Mutating a nanobody against a Streptomyces MmpS family protein

The nanobody covered a surface made mostly of beta strands on an MmpS family transport accessory protein from Streptomyces. This face was rich in threonine and other small residues, with an aromatic phenylalanine among them. The target sequence may represent just one domain of the protein.

Target sequence: MRYEVTGTAESVSIAYSTWQDGDQSTSQVTARSLPWTKEVTAKGFMKGATLGVTLGESGGEVACSVIVDDQPPRRATASGAFATATCSGS

Starting nanobody (VHH, 121 residues): QVQLVESGGRLVQTGGSLRLSCAASGDTFSIVQMGWFRQAPGKEREFVAAIIWGLNVAYYADSVAGRFTISRDNAKNTVALQMNSLKPEDTAIYYCAAEARGESGRNIWYWGQGTQVTVSS

Backbone model:
Amino acid sequence: MRYEVTGTAESVSIAYSTWQDGDQSTSQVTARSLPWTKEVTAKGFMKGATLGVTLGESGGEVACSVIVDDQPPRRATASGAFATATCSGS
Amino acid sequence: QVQLVESGGRLVQTGGSLRLSCAASGDTFSIVQMGWFRQAPGKEREFVAAIIWGLNVAYYADSVAGRFTISRDNAKNTVALQMNSLKPEDTAIYYCAAEARGESGRNIWYWGQGTQVTVSS
Repeated sequence: MRYEVTGTAESVSIAYSTWQDGDQSTSQVTARSLPWTKEVTAKGFMKGATLGVTLGESGGEVACSVIVDDQPPRRATASGAFATATCSGS
Repeated sequence: QVQLVESGGRLVQTGGSLRLSCAASGDTFSIVQMGWFRQAPGKEREFVAAIIWGLNVAYYADSVAGRFTISRDNAKNTVALQMNSLKPEDTAIYYCAAEARGESGRNIWYWGQGTQVTVSS
């Protein structure tokens, strides 16, 4: 699966689901440039895959996307300081 | 409509600990994140901490990282802010805040009335 974050922000905080040995965990990163992408291998059941993007004090506009195989992306948007977009896979 | 009610603000000494609580009611299904801002006298309101509802992931302002912990009780639509190693600089009115999904996909911020935290020397 692939996580994508697009938009016009100076920096954003990104949180996303990862898997190791069937266990789900969450990784966080600060992205200083967009677009940001991450490919992740999911193990076991794919439900609960989530991507969250939080804008900083400077605000901006952001969109998140979760792409599972060849299915249409799951998308959400947010704008303004500290606003959050969250996207979930199926 | 989301209503937020804070509690727990009081006077504490430097180095002390304090736990704030915020209960959400109303259209809580629309909440996308919930957390805390604060405003000291003569300063602008600043971000403190929040939890992203869908991921249940917390994030913090640098000034409080390692000292404050935000937690969520899903059964009660409640967030708590555990504040340790308090400093006089933490003196402020603490506002619970929630970002919620509104009509037409636009998110709306809701604010509590605030609870006063005072940290004495």

All structures and effects described here came from computation, and none was measured in an experiment. Residues are numbered sequentially along each chain, not by an antibody numbering scheme.

At the start, the nanobody's framework residues F37 and F47, together with W109 of CDR3, lay against target F82. Q33 of CDR1, I52 of CDR2 and E99 of CDR3 gathered around target T84, while CDR2 also extended over the strands bearing target A15, T26, Q28, T50 and T54. Each round mutated the running best, initially the starting design, and was compared with it. Mutations always refer to the nanobody.

Round 1. With L55F in CDR2, the modelled interface deteriorated. The leucine had rested on target A15 and T50, whereas the phenylalanine variant could not be placed reliably on the target. A rigid ring may have fitted poorly over these small residues, though no new contacts were available to confirm that.

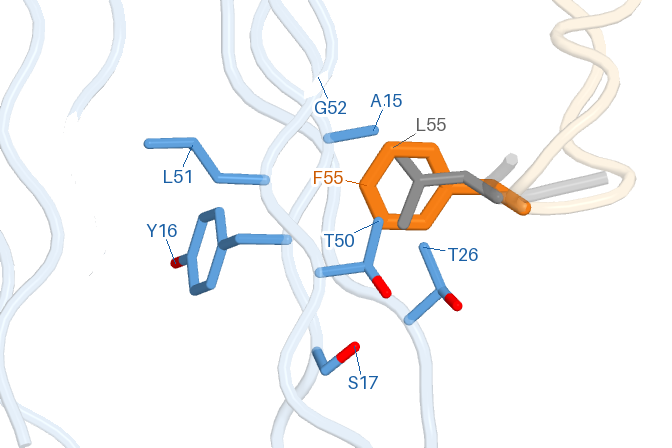
L55F near target A15, Y16 and T50, with the old side chain in gray, the new one in orange and target residues in blue. Here and below, any dashes link polar atoms that lie close in one sampled model; the discussion ignores those that don't recur across predictions.

Round 2. Q33G in CDR1 left the modelled interface essentially unchanged. The glutamine had hydrogen-bonded to the backbone of target F82 and to T84, and glycine kept no lasting contact. Meanwhile, nanobody E99 gained packing and a hydrogen bond with target T84, and nanobody L55 reached target Y16, which may have offset the loss. The starting design was retained.

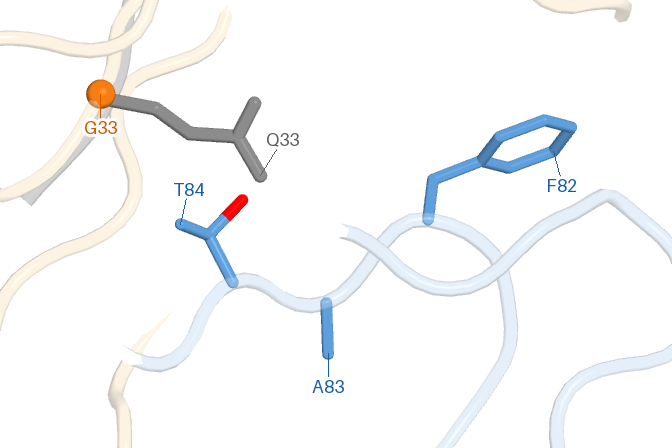
Q33G beside target F82, A83 and T84.

Round 3. The pair Y59R/E99Y, in CDR2 and CDR3, made the modelled interface deteriorate. Y59 had lain against target T54, while E99 had packed on target A83 and hydrogen-bonded to the backbone of T84. No trustworthy pose emerged for the variant, and the effect of the added positive charge could not be separated from that of replacing glutamate with a ring.

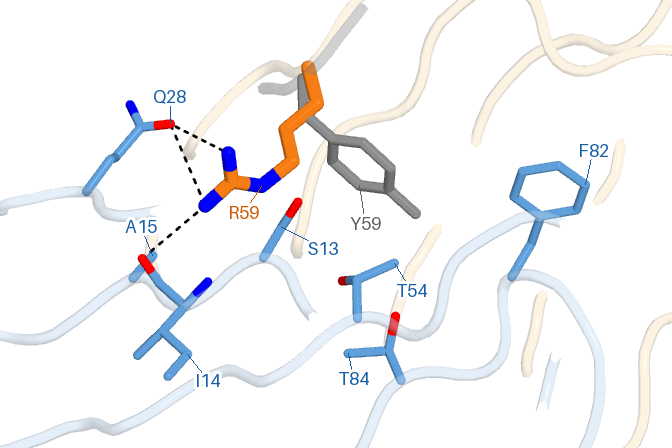
Y59R with target S13, Q28, T54 and F82.

Round 4. After V57Y/Y59K, both in CDR2, the modelled interface deteriorated. The compact V57 had sat among target A15, T26 and Q28, and Y59 against target T54. The variant's placement was uncertain. Crowding by the new tyrosine or a poorly accommodated lysine charge could each have been responsible.

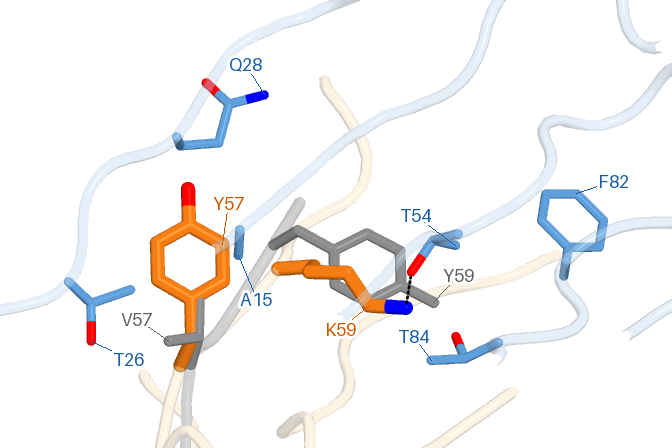
V57Y/Y59K with target A15, T26, Q28 and T54.

Round 5. Combining G54A in CDR2 with E99I in CDR3 caused the modelled interface to deteriorate. G54 had only grazed target T50, whereas E99 had a hydrogen bond to the backbone of target T84 that an isoleucine side chain cannot make. That loss was a plausible cause, but the paired mutations and the lack of a dependable pose left it unproven.

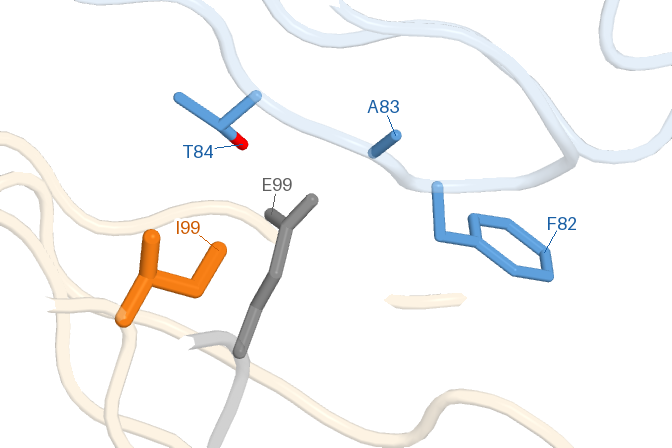
E99I beside target F82, A83 and T84.

Round 6. On introducing L55Q in CDR2, the modelled interface deteriorated. Glutamine put a polar amide where leucine had offered hydrocarbon to target A15 and T50, and the variant found no convincing position on the target. The methyl groups of those target residues probably suited a nonpolar partner better.

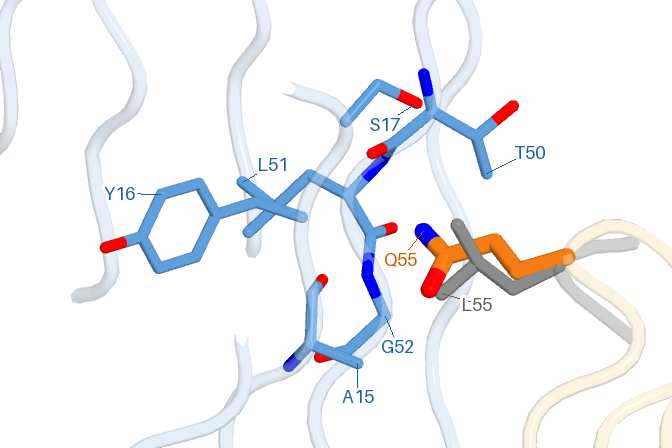
L55Q, laid onto the earlier design's pose, near target A15, Y16 and T50.

Round 7. With V32I/L55M, in CDR1 and CDR2, the modelled interface improved. V32 had merely brushed target T84, and the longer isoleucine packed against it. Methionine kept the leucine's contacts with target A15 and T50 and extended to Y16 and L51, plausibly because its flexible, unbranched chain could follow the surface. Neither mutation was tested alone, so the credit belonged to the pair, and both entered the running best.

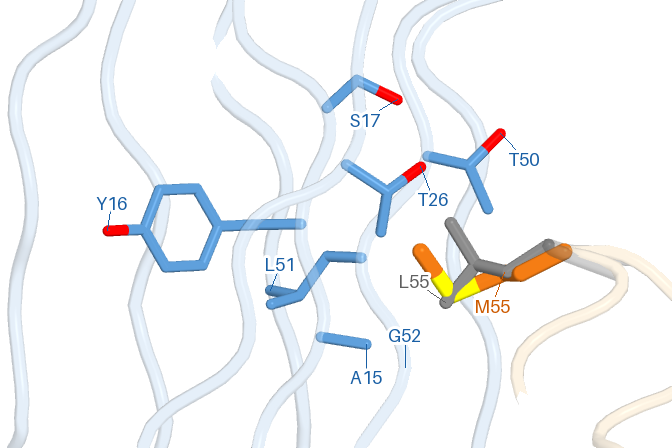
L55M among target A15, Y16, T50 and L51.

Round 8. Y59N in CDR2 improved the modelled interface. Where tyrosine had simply leaned on target T54, asparagine formed hydrogen bonds with target S13, Q28 and T54. Its short, neutral amide can both donate and accept hydrogen bonds, which apparently matched this polar patch. Nanobody Q33 also packed against target T84, and Y59N was carried forward.

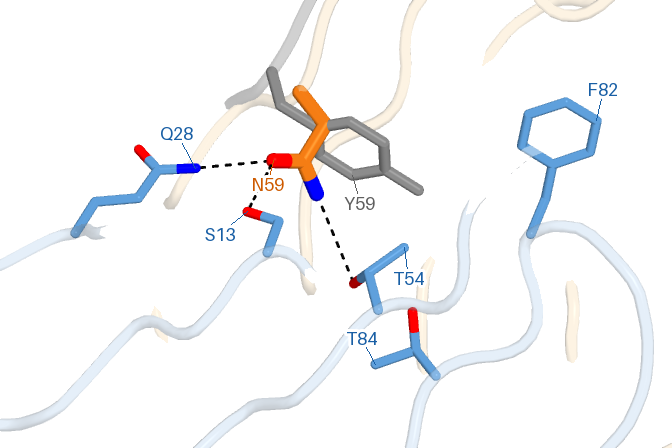
Y59N among target S13, Q28 and T54.

Round 9. Under I32L/I52F, in CDR1 and CDR2, the modelled interface deteriorated sharply. Both isoleucines had packed on target T84. L32 only skimmed target T84 and T86, while F52 kept T84 and spread to target G52 and V53. Nanobody E99 gained packing on target T84, but nanobody M55 lost target L51. The ring may have disturbed the seating of CDR2 despite its wider reach, although the leucine could equally have contributed.

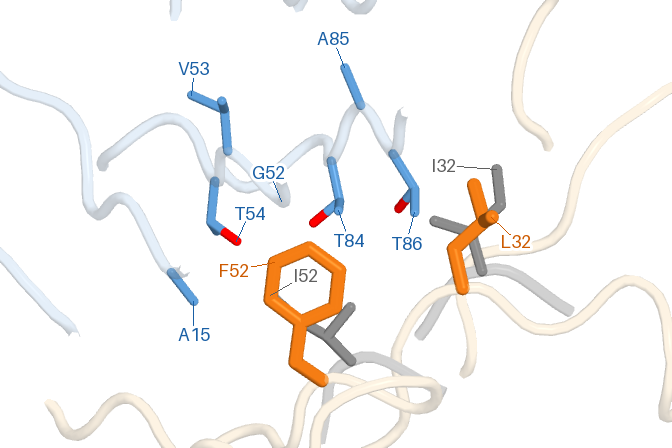
I32L/I52F with target G52, V53, T84 and T86.

Round 10. Following G54I in CDR2, the modelled interface improved. The glycine had made no persistent contact in the running best, whereas isoleucine packed on target T50 and T86. Threonine carries a methyl group as well as a hydroxyl, so these residues likely offered nonpolar surface that glycine had left unused. G54I joined the running best.

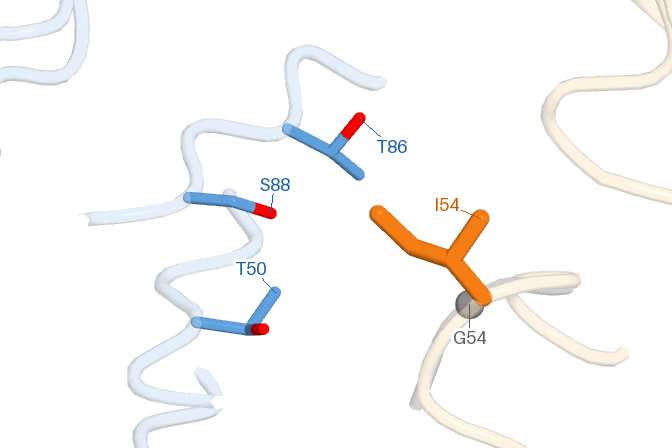
G54I next to target T50, T86 and S88.

Round 11. Q33Y in CDR1 led the modelled interface to deteriorate. Tyrosine packed on target T54 and T84 but gave up the glutamine's hydrogen bonds to T84 and the backbone of F82. Nanobody E99 and N107 gained contacts with target T84, without making up the difference. Since glycine had been tolerated here in an earlier design, the ring's bulk was a likelier problem than the lost hydrogen bonds alone.

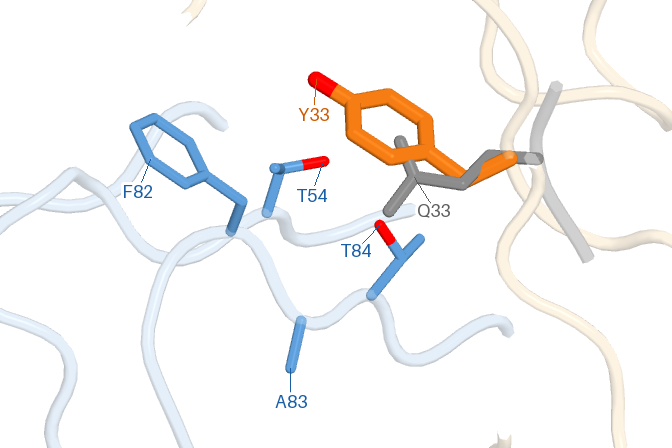
Q33Y with target T54, F82 and T84.

Round 12. When I54Q/A58R was introduced in CDR2, the modelled interface deteriorated. Q54 gave up the isoleucine's packing on target T50 and T86 and made only glancing contact with S88. The backbone of A58 had hydrogen-bonded to target Q28, which R58 scarcely reached, and nanobody N59 lost its bond to target T54. Both nonpolar and polar contacts thus suffered, and neither mutation could be singled out.

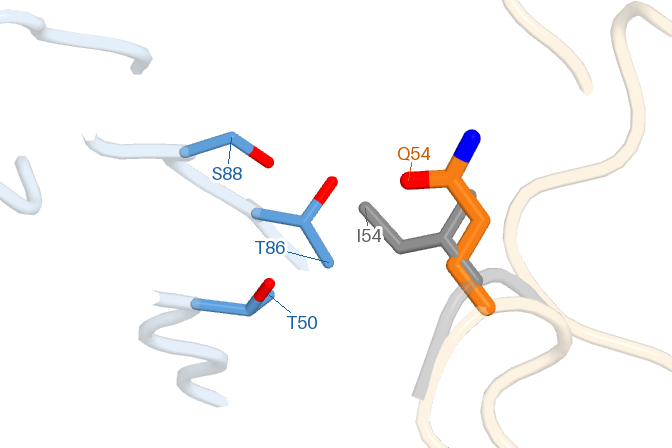
I54Q near target T50, T86 and S88.

Round 13. M55V in CDR2 brought a large deterioration of the modelled interface. Valine still touched target A15 and T50 but fell short of Y16 and L51, which methionine had reached. Taken with the phenylalanine and glutamine variants, this suggested that the position needed length and flexibility as well as nonpolar character.

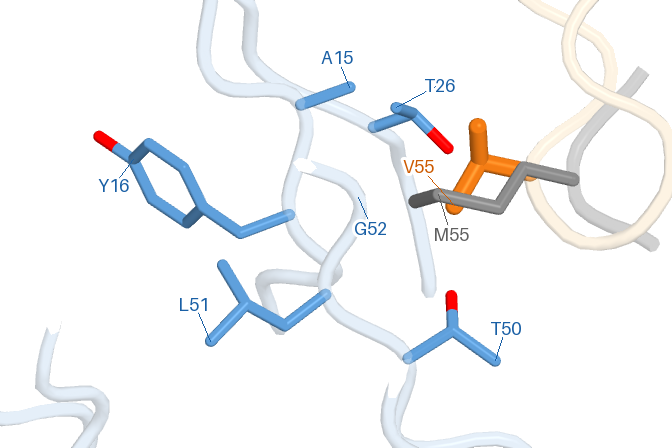
M55V with target A15, Y16, T50 and L51.

Round 14. With V57D in CDR2, the modelled interface deteriorated severely. Valine had nestled against target A15, T26 and Q28, and the aspartate variant yielded no credible arrangement of the complex. Covering a carboxylate costs it contact with water, and these uncharged target residues probably offered too little in return.

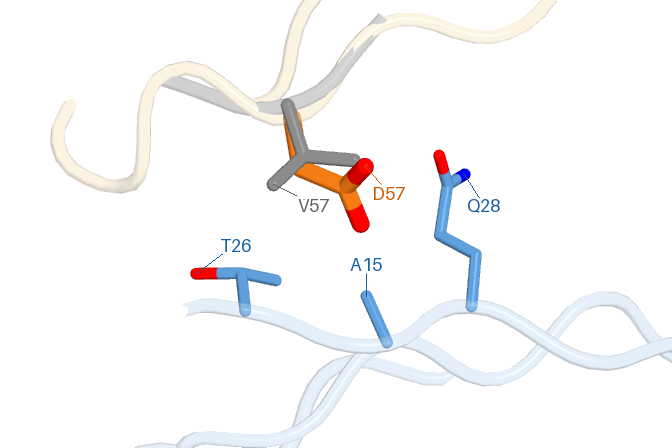
V57D, laid onto the earlier design's pose, near target A15, T26 and Q28.

Round 15. E99V in CDR3 made the modelled interface deteriorate greatly. Valine kept neither the glutamate's packing on target A83 nor its hydrogen bond to the backbone of T84. The losses spread: nanobody Q33 lost its bond to the backbone of target F82, I54 left target T86, and N59 lost its bond to target T54. New contacts from nanobody I52 to target G52 and from N107 to the T84 backbone did not compensate. Glutamate therefore seemed to steady the wider arrangement, consistent with the earlier pairs that replaced it.

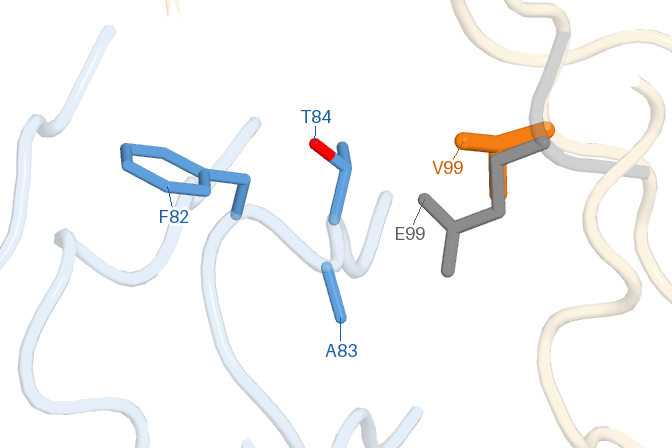
E99V beside target F82, A83 and T84.

Round 16. After N107F in CDR3, the modelled interface stayed about the same. Asparagine had been only marginally in touch with target T77 and T84, and phenylalanine established no stable contact. The position appeared peripheral, with little to lose or gain from a ring, and the running best kept its asparagine.

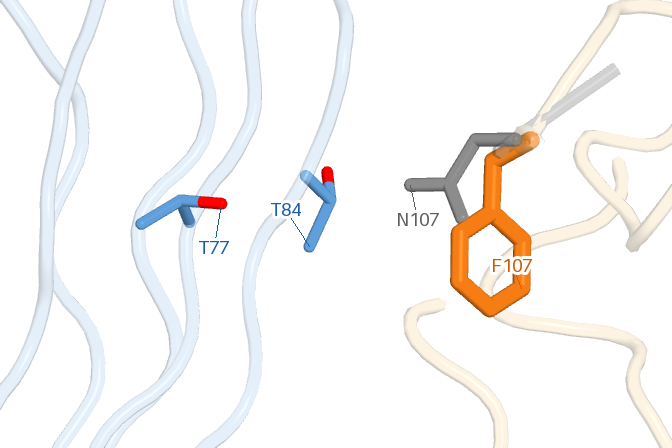
N107F near target T77 and T84.

Round 17. On making I52N in CDR2, the modelled interface deteriorated steeply. Asparagine traded the isoleucine's packing on target T84 for a hydrogen bond to T86. In addition, nanobody I54 lost target T50 and N59 lost its bond to target T54. As the earlier variant containing I52F had also hinted, isoleucine's shape may have helped to seat the rest of the loop.

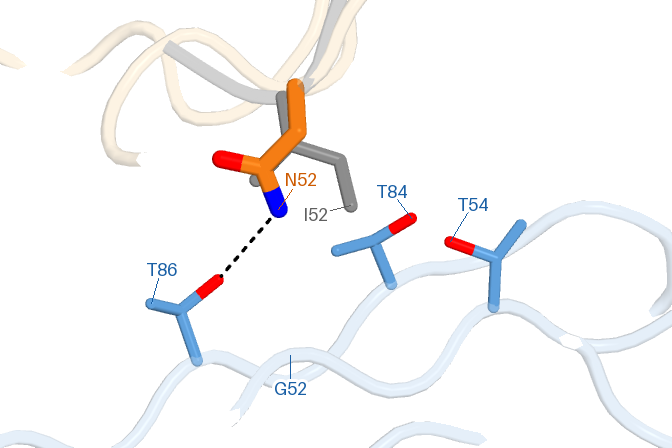
I52N with target G52, T54, T84 and T86.

The best design overall was the one reached in round 10, carrying V32I/G54I/L55M/Y59N. Its modelled interface was greatly improved over the start and was predicted with confidence.

Final nanobody: QVQLVESGGRLVQTGGSLRLSCAASGDTFSIIQMGWFRQAPGKEREFVAAIIWIMNVANYADSVAGRFTISRDNAKNTVALQMNSLKPEDTAIYYCAAEARGESGRNIWYWGQGTQVTVSS

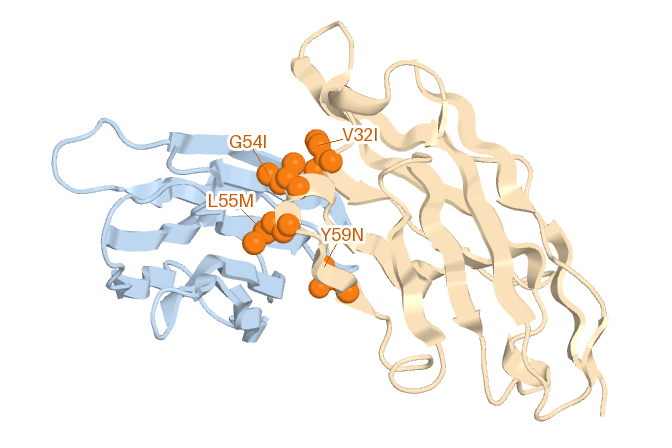
The whole final complex, with the target in pale blue, the nanobody in pale orange and the side chains that differ from the start as orange spheres.

For this target, the predictions favored nonpolar side chains fitted closely to its small residues. On the nanobody, that meant isoleucine at 32 and 52 against target T84, isoleucine at 54 against T50 and T86, a long, flexible methionine at 55 across A15, Y16, T50 and L51, and a compact valine at 57 among A15, T26 and Q28. The aromatic nanobody residues F37, F47 and W109 surrounded target F82 in both the starting and final models, although they were never varied.

Polar groups were favored at specific sites: a short, neutral amide at nanobody position 59 for target S13, Q28 and T54, and glutamate at 99 for the backbone of T84. The backbone of nanobody A58 added a hydrogen bond to target Q28. Position 33 accepted glutamine or glycine, and 107 mattered little. The predictions argued against rings at 33 and 55, shortening 55, polar replacements at 52 and 55, negative charge at 57, and giving up the glutamate at 99. Rings at 52 and 57 and positive charges at 58 and 59 also appeared only in poorer designs, but always alongside another mutation, so the case against them was less certain.